# Minibinder variants against a Trypanosomatidae Mvd1 C-terminal domain-containing protein

The target was the Mvd1 C-terminal domain-containing protein from Trypanosomatidae.

Target sequence: MRILCAVVKGAAKAVPSSAGMQRSLETSPMMASRIAEVVPRRLELVEAAIRARDFESFAAIAMAESDDLQEICRTTTPPIQYATEDSYAMIRLIKAFNAKRGRNVLGYTFDAGANCFMFTLVQDLPEVVAMLMAHFPTDPEKFYFQEEHLISACAQAKVPDGCANLIDYPKKSFEMLLESCVGSGVRQLGDEESLSKP

Starting binder sequence: MSYDDFESVDEYFDYYEDAIEEAIENGDYEEALDYFVSFPDIFAKEVKEDEEFKEELKKSYNYDKKVKQIFIYAIAIFLGNLSS

In silico complex, binder last:
């Protein structure tokens, strides 16, 4: 499994404050059911998916949790918006791709900013990158892969049938496309900026 | 281990987060999964059954950040266990 991070131009630089997250706890109508039912159940399901090595179920669970965070922000009073139009376009794209492929090939999760963290199986990575390049054309010299030998395979890959035009959105380039494998790369997702102080 | 071994929600989170993060850092993904398995089971049980625990969670202004952190661990553990 490989992690991709797409950095999009014009992404917000501000790290969300702890005060923003406290406001969601106090004001979002979603929080009571999330605390009592949704999150506990979702954690049981994710453990089962990990034990079963079930990527499709794991991706569905992770994306559902990511989508809930966006909905919590929208239902908070006053509303919080961490995602950008480019973030929403990425979500539409990934959902359309998975629907076209008939299975969850590509999972996503968003951090507290606008960066799109994605994950896919290594055998699917070239097709995923080809699909991303059809919608966000990016020069391969902007690819910063831990596994550098994968860059040429991804740059040469063909877009899967019917996946070249999945959404109606302006063709912007990523500022960069990061790839990492297991270990320190994944730990960067939970860096101290989001957790270190109240 | 159970929530009864902890004096607060913060102590409970600190224990499991520290153990999981150290195991991931060391590449011990089987050990990380063992800690992770206990973490959701305690969380799910205590949220449903322990009103004091539930009230402590409601007082935490970091609830959604903690849930996000748990899912980041899940991603790391899934990656490590696929190691092929």
């Amino acid at each position: 499994m490989r992690i991709l991070c797409a950095v999009v131009k014009g992404a917000a630089k501000a790290v969300p404050s702890s005060a923003g997250m406290q406001r969601s706890l106090e004001t979002s109508p979603m929080m009571a059911s999330r605390i009592a039912e949704v999150v506990p159940r979702r954690l049981e399901l994710v453990e089962a998916a990990i034990r079963a090595r079930d990527f499709e179920s794991f991706a569905a669970i992770a994306m559902a949790e990511s989508d809930d965070l966006q909905e919590i922000c929208r239902t908070t009073t006053p509303p919080i918006q961490y995602a950008t139009e480019d973030s929403y376009a990425m979500i539409r794209l990934i959902k359309a791709f998975n629907a076209k492929r008939g299975r969850n090939v590509l999972g996503y999760t968003f951090d507290a900013g606008a960066n799109c963290f994605m994950f896919t199986l290594v055998q699917d990575l070239p097709e995923v990158v080809a699909m991303l390049m059809a919608h966000f054309p990016t020069d391969p010299e902007k690819f910063y892969f831990q596994e550098e030998h994968l860059i040429s395979a991804c740059a040469q890959a063909k877009v899967p049938d019917g996946c070249a035009n999945l959404i109606d959105y302006p063709k912007k380039s990523f500022e960069m496309l990061l790839e990492s494998c297991v270990g320190s790369g994944v730990r960067q997702l939970g860096d101290e900026e989001s957790l270190s102080k109240p | 281990m159970s929530y009864d071994d902890f004096e607060s929600v913060d102590e409970y989170f600190d224990y499991y987060e520290d153990a999981i993060e150290e195991a991931i850092e060391n590449g011990d993904y089987e050990e990380a999964l063992d800690y992770f398995v206990s973490f959701p089971d305690i969380f799910a049980k205590e949220v449903k059954e322990d009103e004091e625990f539930k009230e402590e969670l409601k007082k935490s202004y970091n609830y959604d950040k903690k849930v996000k952190q748990i899912f980041i661990y899940a991603i790391a553990i899934f990656l490590g266990n696929l190691s092929s």

Nothing here was measured; all structures and effects on binding were predicted.

## The loop before helix 4 and nearby helices

Binding was assessed for the N62Q variant, which was predicted to bind far less strongly than the running best, at this point the starting design. Binder loop residue N62 had only grazed target S18. With glutamine, the same amide on a longer arm, the binder could not be placed reliably on the target. So faint a contact did not explain the loss.

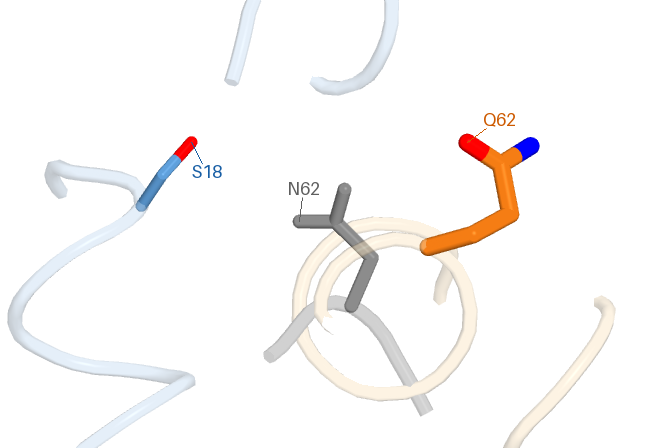
N62Q near target S18, with the variant laid onto the earlier pose, the old side chain in gray, the new one in orange and the target in blue. Each close-up shows one of several predicted models, with close polar atoms joined by dashes; the description keeps to bonds found in a majority of the models.

Following F43V+A44L, the target was predicted to be bound far worse than by the running best. In binder helix 2, F43 had rested against target V39, P40 and L43, while A44 had brushed target P40 and E44. The variant had no dependable binding arrangement. Valine may have been too short to cover this nonpolar patch, but its effect could not be separated from that of the leucine.

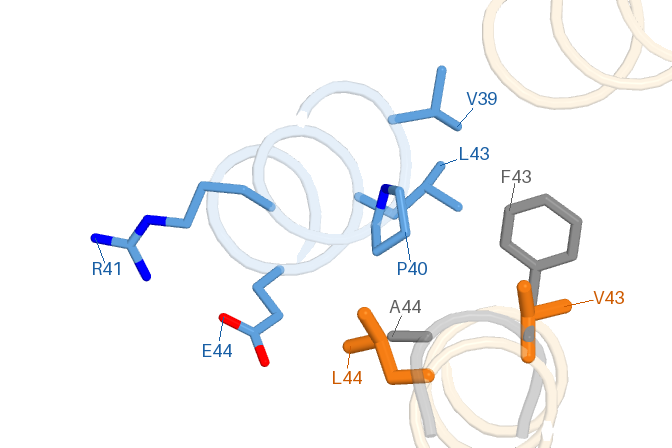
F43V+A44L beside target V39, P40, L43 and E44.

With Y63L in place, predicted binding fell sharply. Y63, in binder helix 4, had lain against target M31 and I35, and with leucine the modelled complex became uncertain. Since leucine is also hydrophobic, the reach and flat face of the ring probably mattered here.

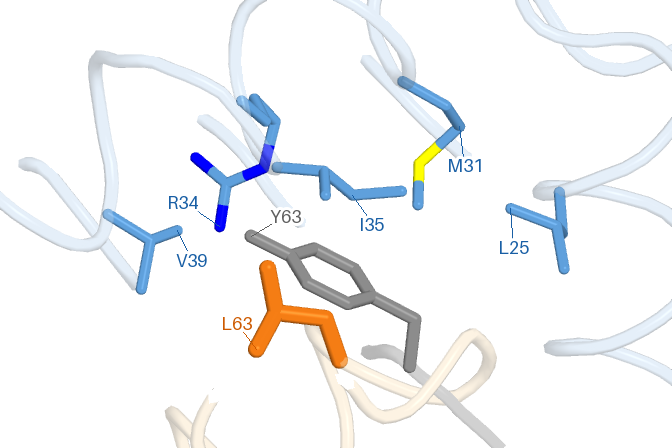
Y63L among target L25, M31, R34, I35 and V39.

The S60W variant was predicted to bind much less strongly than the running best. Binder loop residue S60 had made only glancing contact with target L25, and the variant found no clear position on the target. A bulky indole may have been hard to accommodate in the loop, although the contacts did not establish this.

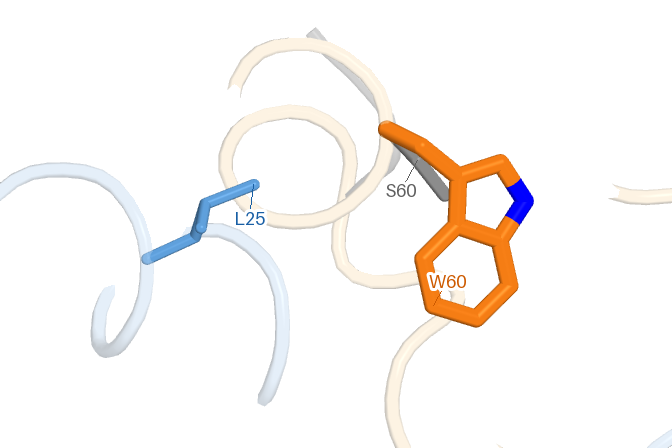
S60W near target L25, with the variant laid onto the earlier pose.

Following Y61T+F78W, the target was expected to be bound far worse than by the running best. Binder loop residue Y61 had touched target Q22, and F78 in helix 4 had nestled among target M1, I50, R53, D54, F55 and F58. No trustworthy complex emerged. Tryptophan may have overfilled that pocket, though the loop mutation could also have been responsible.

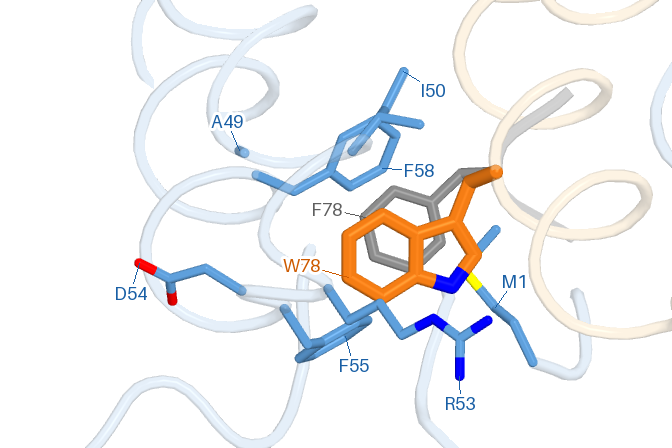
F78W among target M1, I50, R53, D54, F55 and F58.

With K48H in place, computed binding dropped steeply. K48, in binder helix 2, had no lasting contact with the target, yet a shorter, mostly neutral histidine left the binder's placement unresolved. The contacts offered no explanation, and the starting design remained the running best.

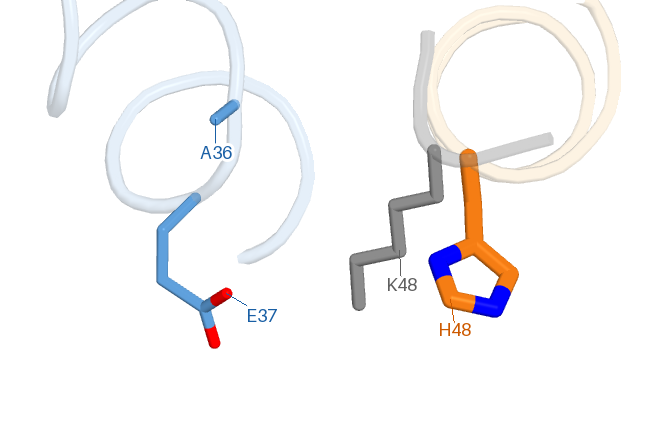
K48H near target A36 and E37, with the variant laid onto the earlier pose.

## In and around the target surface from M21 to V46

The F43Y variant was predicted to bind far more strongly than the running best. In binder helix 2, tyrosine kept the ring's packing against target V39 and P40, gave up target L43 and formed a hydrogen bond to the backbone of target I35. Elsewhere, binder D64 met target M21 and binder I77 met target I50, while binder Y61 loosened from target Q22. The hydroxyl probably anchored a ring that already suited the patch. F43Y was carried forward.

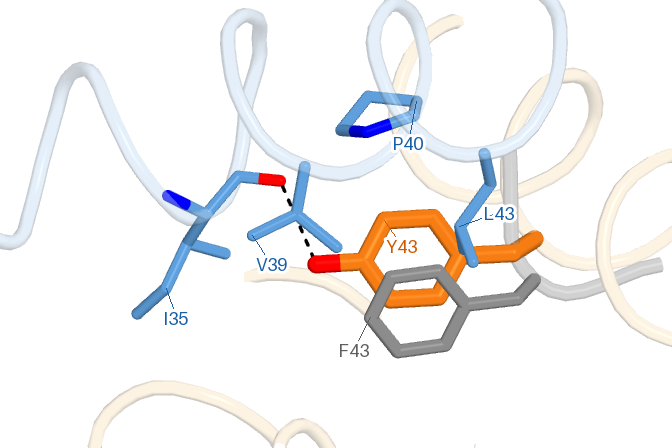
F43Y beside target I35, V39, P40 and L43.

Following F71I+A74L, the target was predicted to be bound much worse than by the running best. In binder helix 4, F71 had lain against target R42, L43, V46 and E65, and A74 against target V46. The variant could not be positioned with confidence. Removing the ring may have left a gap, or leucine may have crowded a space suited to alanine.

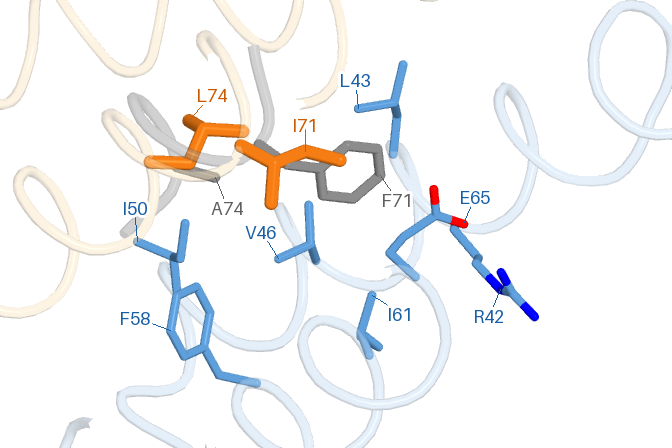
F71I+A74L among target R42, L43, V46, F58 and E65.

With Y61P+D64L in place, predicted binding rose. In binder helix 4, D64 had touched target M21 and M31, hydrogen-bonded to S24 and formed a salt bridge with R34. Leucine lost the polar bonds but packed against all these target residues and I72 as well. In the binder loop, proline skimmed target Q22 and L25, where tyrosine had skimmed Q22, and binder Y73 gained contact with target V186. Nonpolar packing may have suited this methionine-lined site, or proline may have stiffened the loop. Both mutations were carried forward.

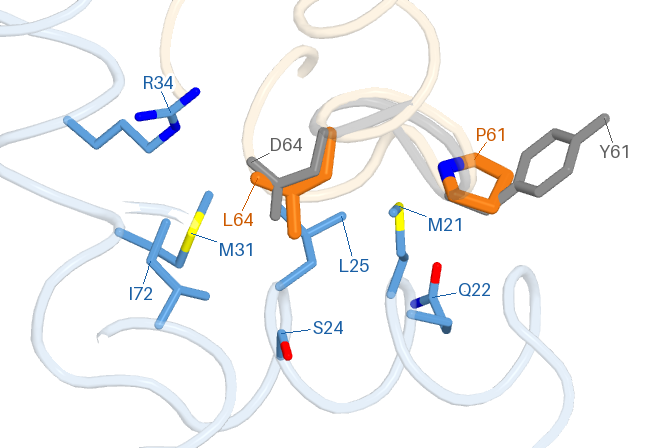
Y61P+D64L near target M21, Q22, S24, L25, M31, R34 and I72.

Binding was assessed for the E17L variant, which was predicted to bind about as strongly as the running best. Neither side chain at this position in binder helix 1 engaged the target steadily, which probably explained the tolerance. Binder S84 gained a hydrogen bond to target R53, and binder L79 lost contact with target I3. The mutation was not kept.

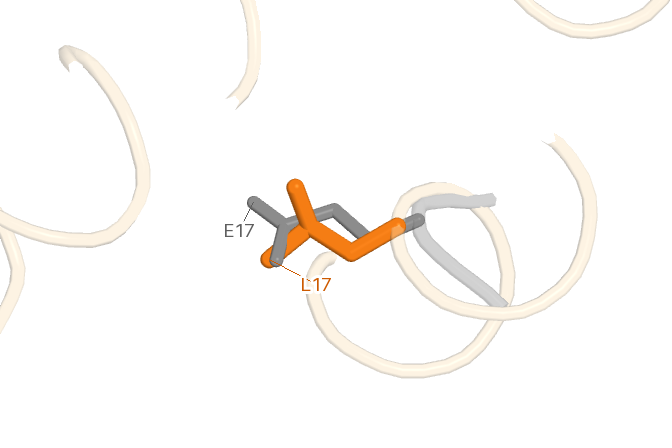
E17L, with no target residue close enough to be drawn.

Following F36L+F71V, the target was expected to be bound far worse than by the running best. F36 in binder helix 2 had covered target L43, V46 and E47, while F71 in helix 4 had covered target R42, L43 and E65. Without these rings, no convincing complex formed. The smaller side chains probably could not enclose target L43, though neither was tested alone.

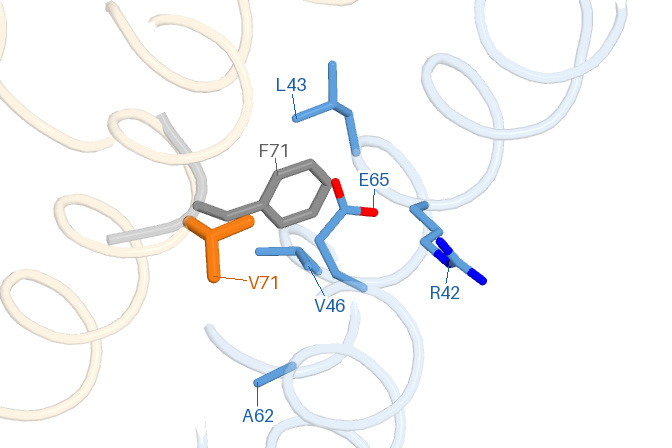
F71V among target R42, L43, V46, A62 and E65.

With Y63L+L64V in place, modelled binding fell. In binder helix 4, L63 still met target L25 and I35 but no longer reached M31. Binder V64 kept target M21 and M31 and lost S24, R34 and I72. Packing of binder Y43 and K58 against target I35, and of binder V47 against target A36, also disappeared. Together with the earlier Y63L result, this suggested that the patch needed side chains with more reach.

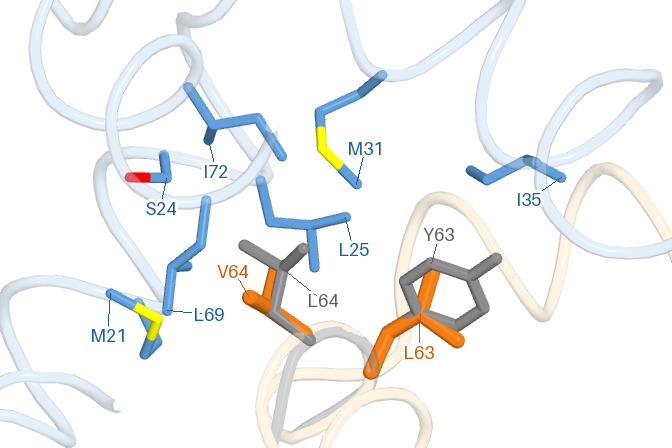
Y63L+L64V among target M21, S24, L25, M31, I35 and I72.

## Helices 2 and 4 around target E47, R53 and E65

The L33Y+I77W variant was predicted to bind far less strongly than the running best. L33 in binder helix 2 and I77 in helix 4 had both leaned on target I50. The aromatic replacements still did, and Y33 added packing and a hydrogen bond with target R51. However, the binder shifted, separating its F36 from target E47, its Y43 from packing against target I35 and its L79 from target V182. Extra bulk around target I50 seemed to cost more than the new bond returned.

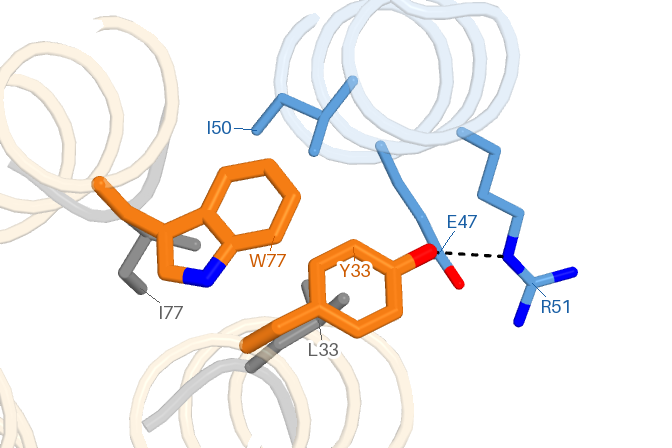
L33Y+I77W beside target E47, I50 and R51.

Following V37K, the target was predicted to be bound about as well as by the running best. In binder helix 2, lysine lay against target E47 as valine had, without forming a salt bridge. Binder D41 no longer sat close to the like charge of E47. Target R51 gained packing from binder L33 and a salt bridge from binder D34, and binder N81 hydrogen-bonded to the backbone of target I50. Lost contacts of binder Y29 with target V182 and binder Y73 with target V186 may have offset these gains. V37K was not kept.

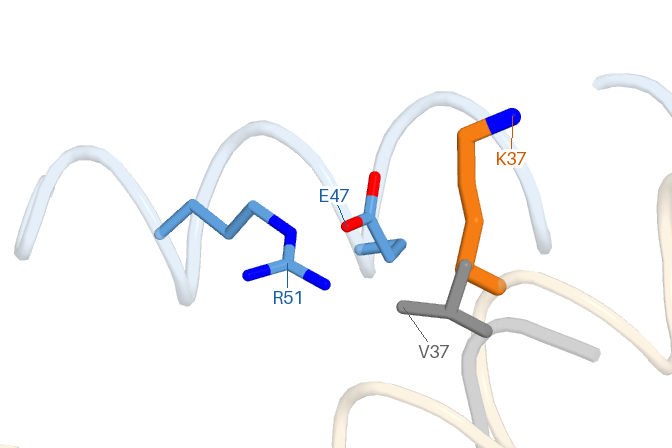
V37K near target E47 and R51.

With V67Y+F71Y in place, predicted binding fell a long way. In binder helix 4, Y67 met only target V39, as valine had. Binder Y71 kept target E65 and reached A62 but left R42 and L43. New packing of binder L33 against target R51 and binder I75 against target I3 did not compensate, nor did separating binder D41 from target E47. The hydroxyl at binder position 71, or the bulk at 67, may have displaced the ring from its seat.

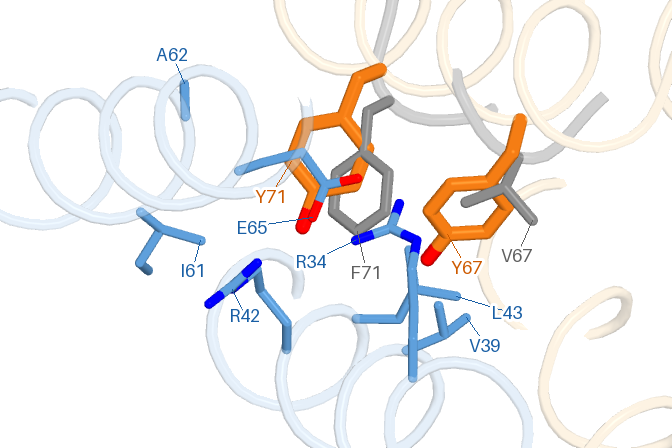
V67Y+F71Y among target V39, R42, L43, A62 and E65.

The F78L+N81L variant was predicted to bind about as strongly as the running best. In binder helix 4, L78 retained target I50, R53, F55 and F58 but lost M1 and D54. Binder position 81 exchanged a backbone hydrogen bond to target R53 for packing against it. Binder E30 gained a salt bridge with target R53, while binder I77 left target I50. Leucine appeared to fill enough of the pocket, at least in this pairing. Neither mutation was kept.

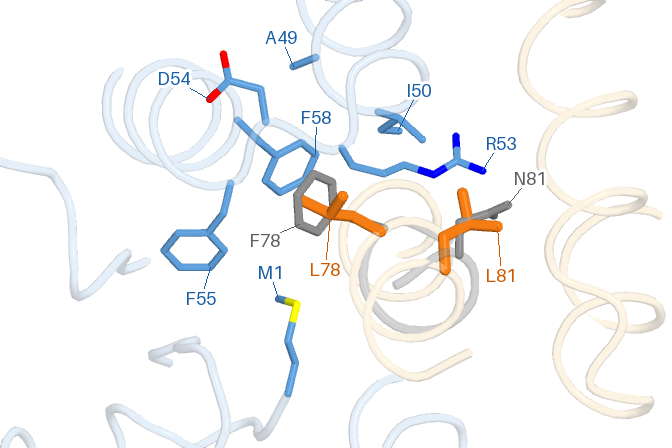
F78L+N81L among target M1, I50, R53, D54, F55 and F58.

Following P40K+A44V, the target was predicted to be bound better than by the running best. In binder helix 2, K40 kept proline's contact with target L43, added packing against E44 and formed a salt bridge with E47. Binder V44 settled against target P40 and E44, where alanine had only grazed P40. Binder D41 was no longer close to target E47. Binder Y43 and V47 traded packing against target I35 for target L43 and P40, respectively. A positive charge beside the glutamates and a fuller nonpolar side chain may both have helped, and both mutations were carried forward.

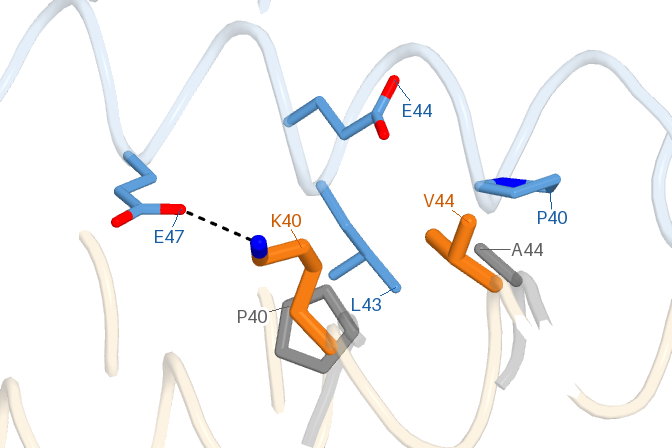
P40K+A44V beside target P40, L43, E44 and E47.

## The complete interface

The overall best design carried P40K+F43Y+A44V+Y61P+D64L. It was predicted to bind far better than the starting design, with a confidently modelled interface.

Final binder sequence: MSYDDFESVDEYFDYYEDAIEEAIENGDYEEALDYFVSFKDIYVKEVKEDEEFKEELKKSPNYLKKVKQIFIYAIAIFLGNLSS

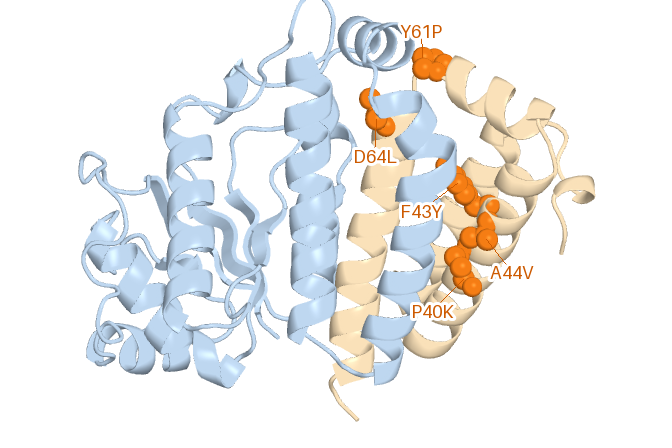
The whole final complex, with the target in pale blue, the binder in pale orange and side chains that differ from the start as orange spheres.

## What this target wants from a binder

The predictions favored a largely nonpolar face built from binder helices 2 and 4. On helix 2, the clearest preference was tyrosine at 43, covering target V39, P40 and L43 while hydrogen-bonding to the I35 backbone. Binder lysine 40, bridging to target E47, was favored together with valine 44.

On helix 4, the predictions favored tyrosine at 63 against target M31 and I35, and leucine at 64 paired with proline at loop position 61. The best design kept binder F36 and F71 around target L43 and V46; every replacement of F71 fared far worse, although each came with another mutation. Binder I75, F78 and L79 covered the nonpolar region around target M1, I3 and F58, where leucine at 78 was tolerated alongside N81L.

The predictions disfavored variants that shrank the binder's rings at 36, 43, 63 or 71, or put large aromatics at both 33 and 77. They also disfavored K48H, S60W and N62Q, so sparse contact with the target did not make a position safe to change.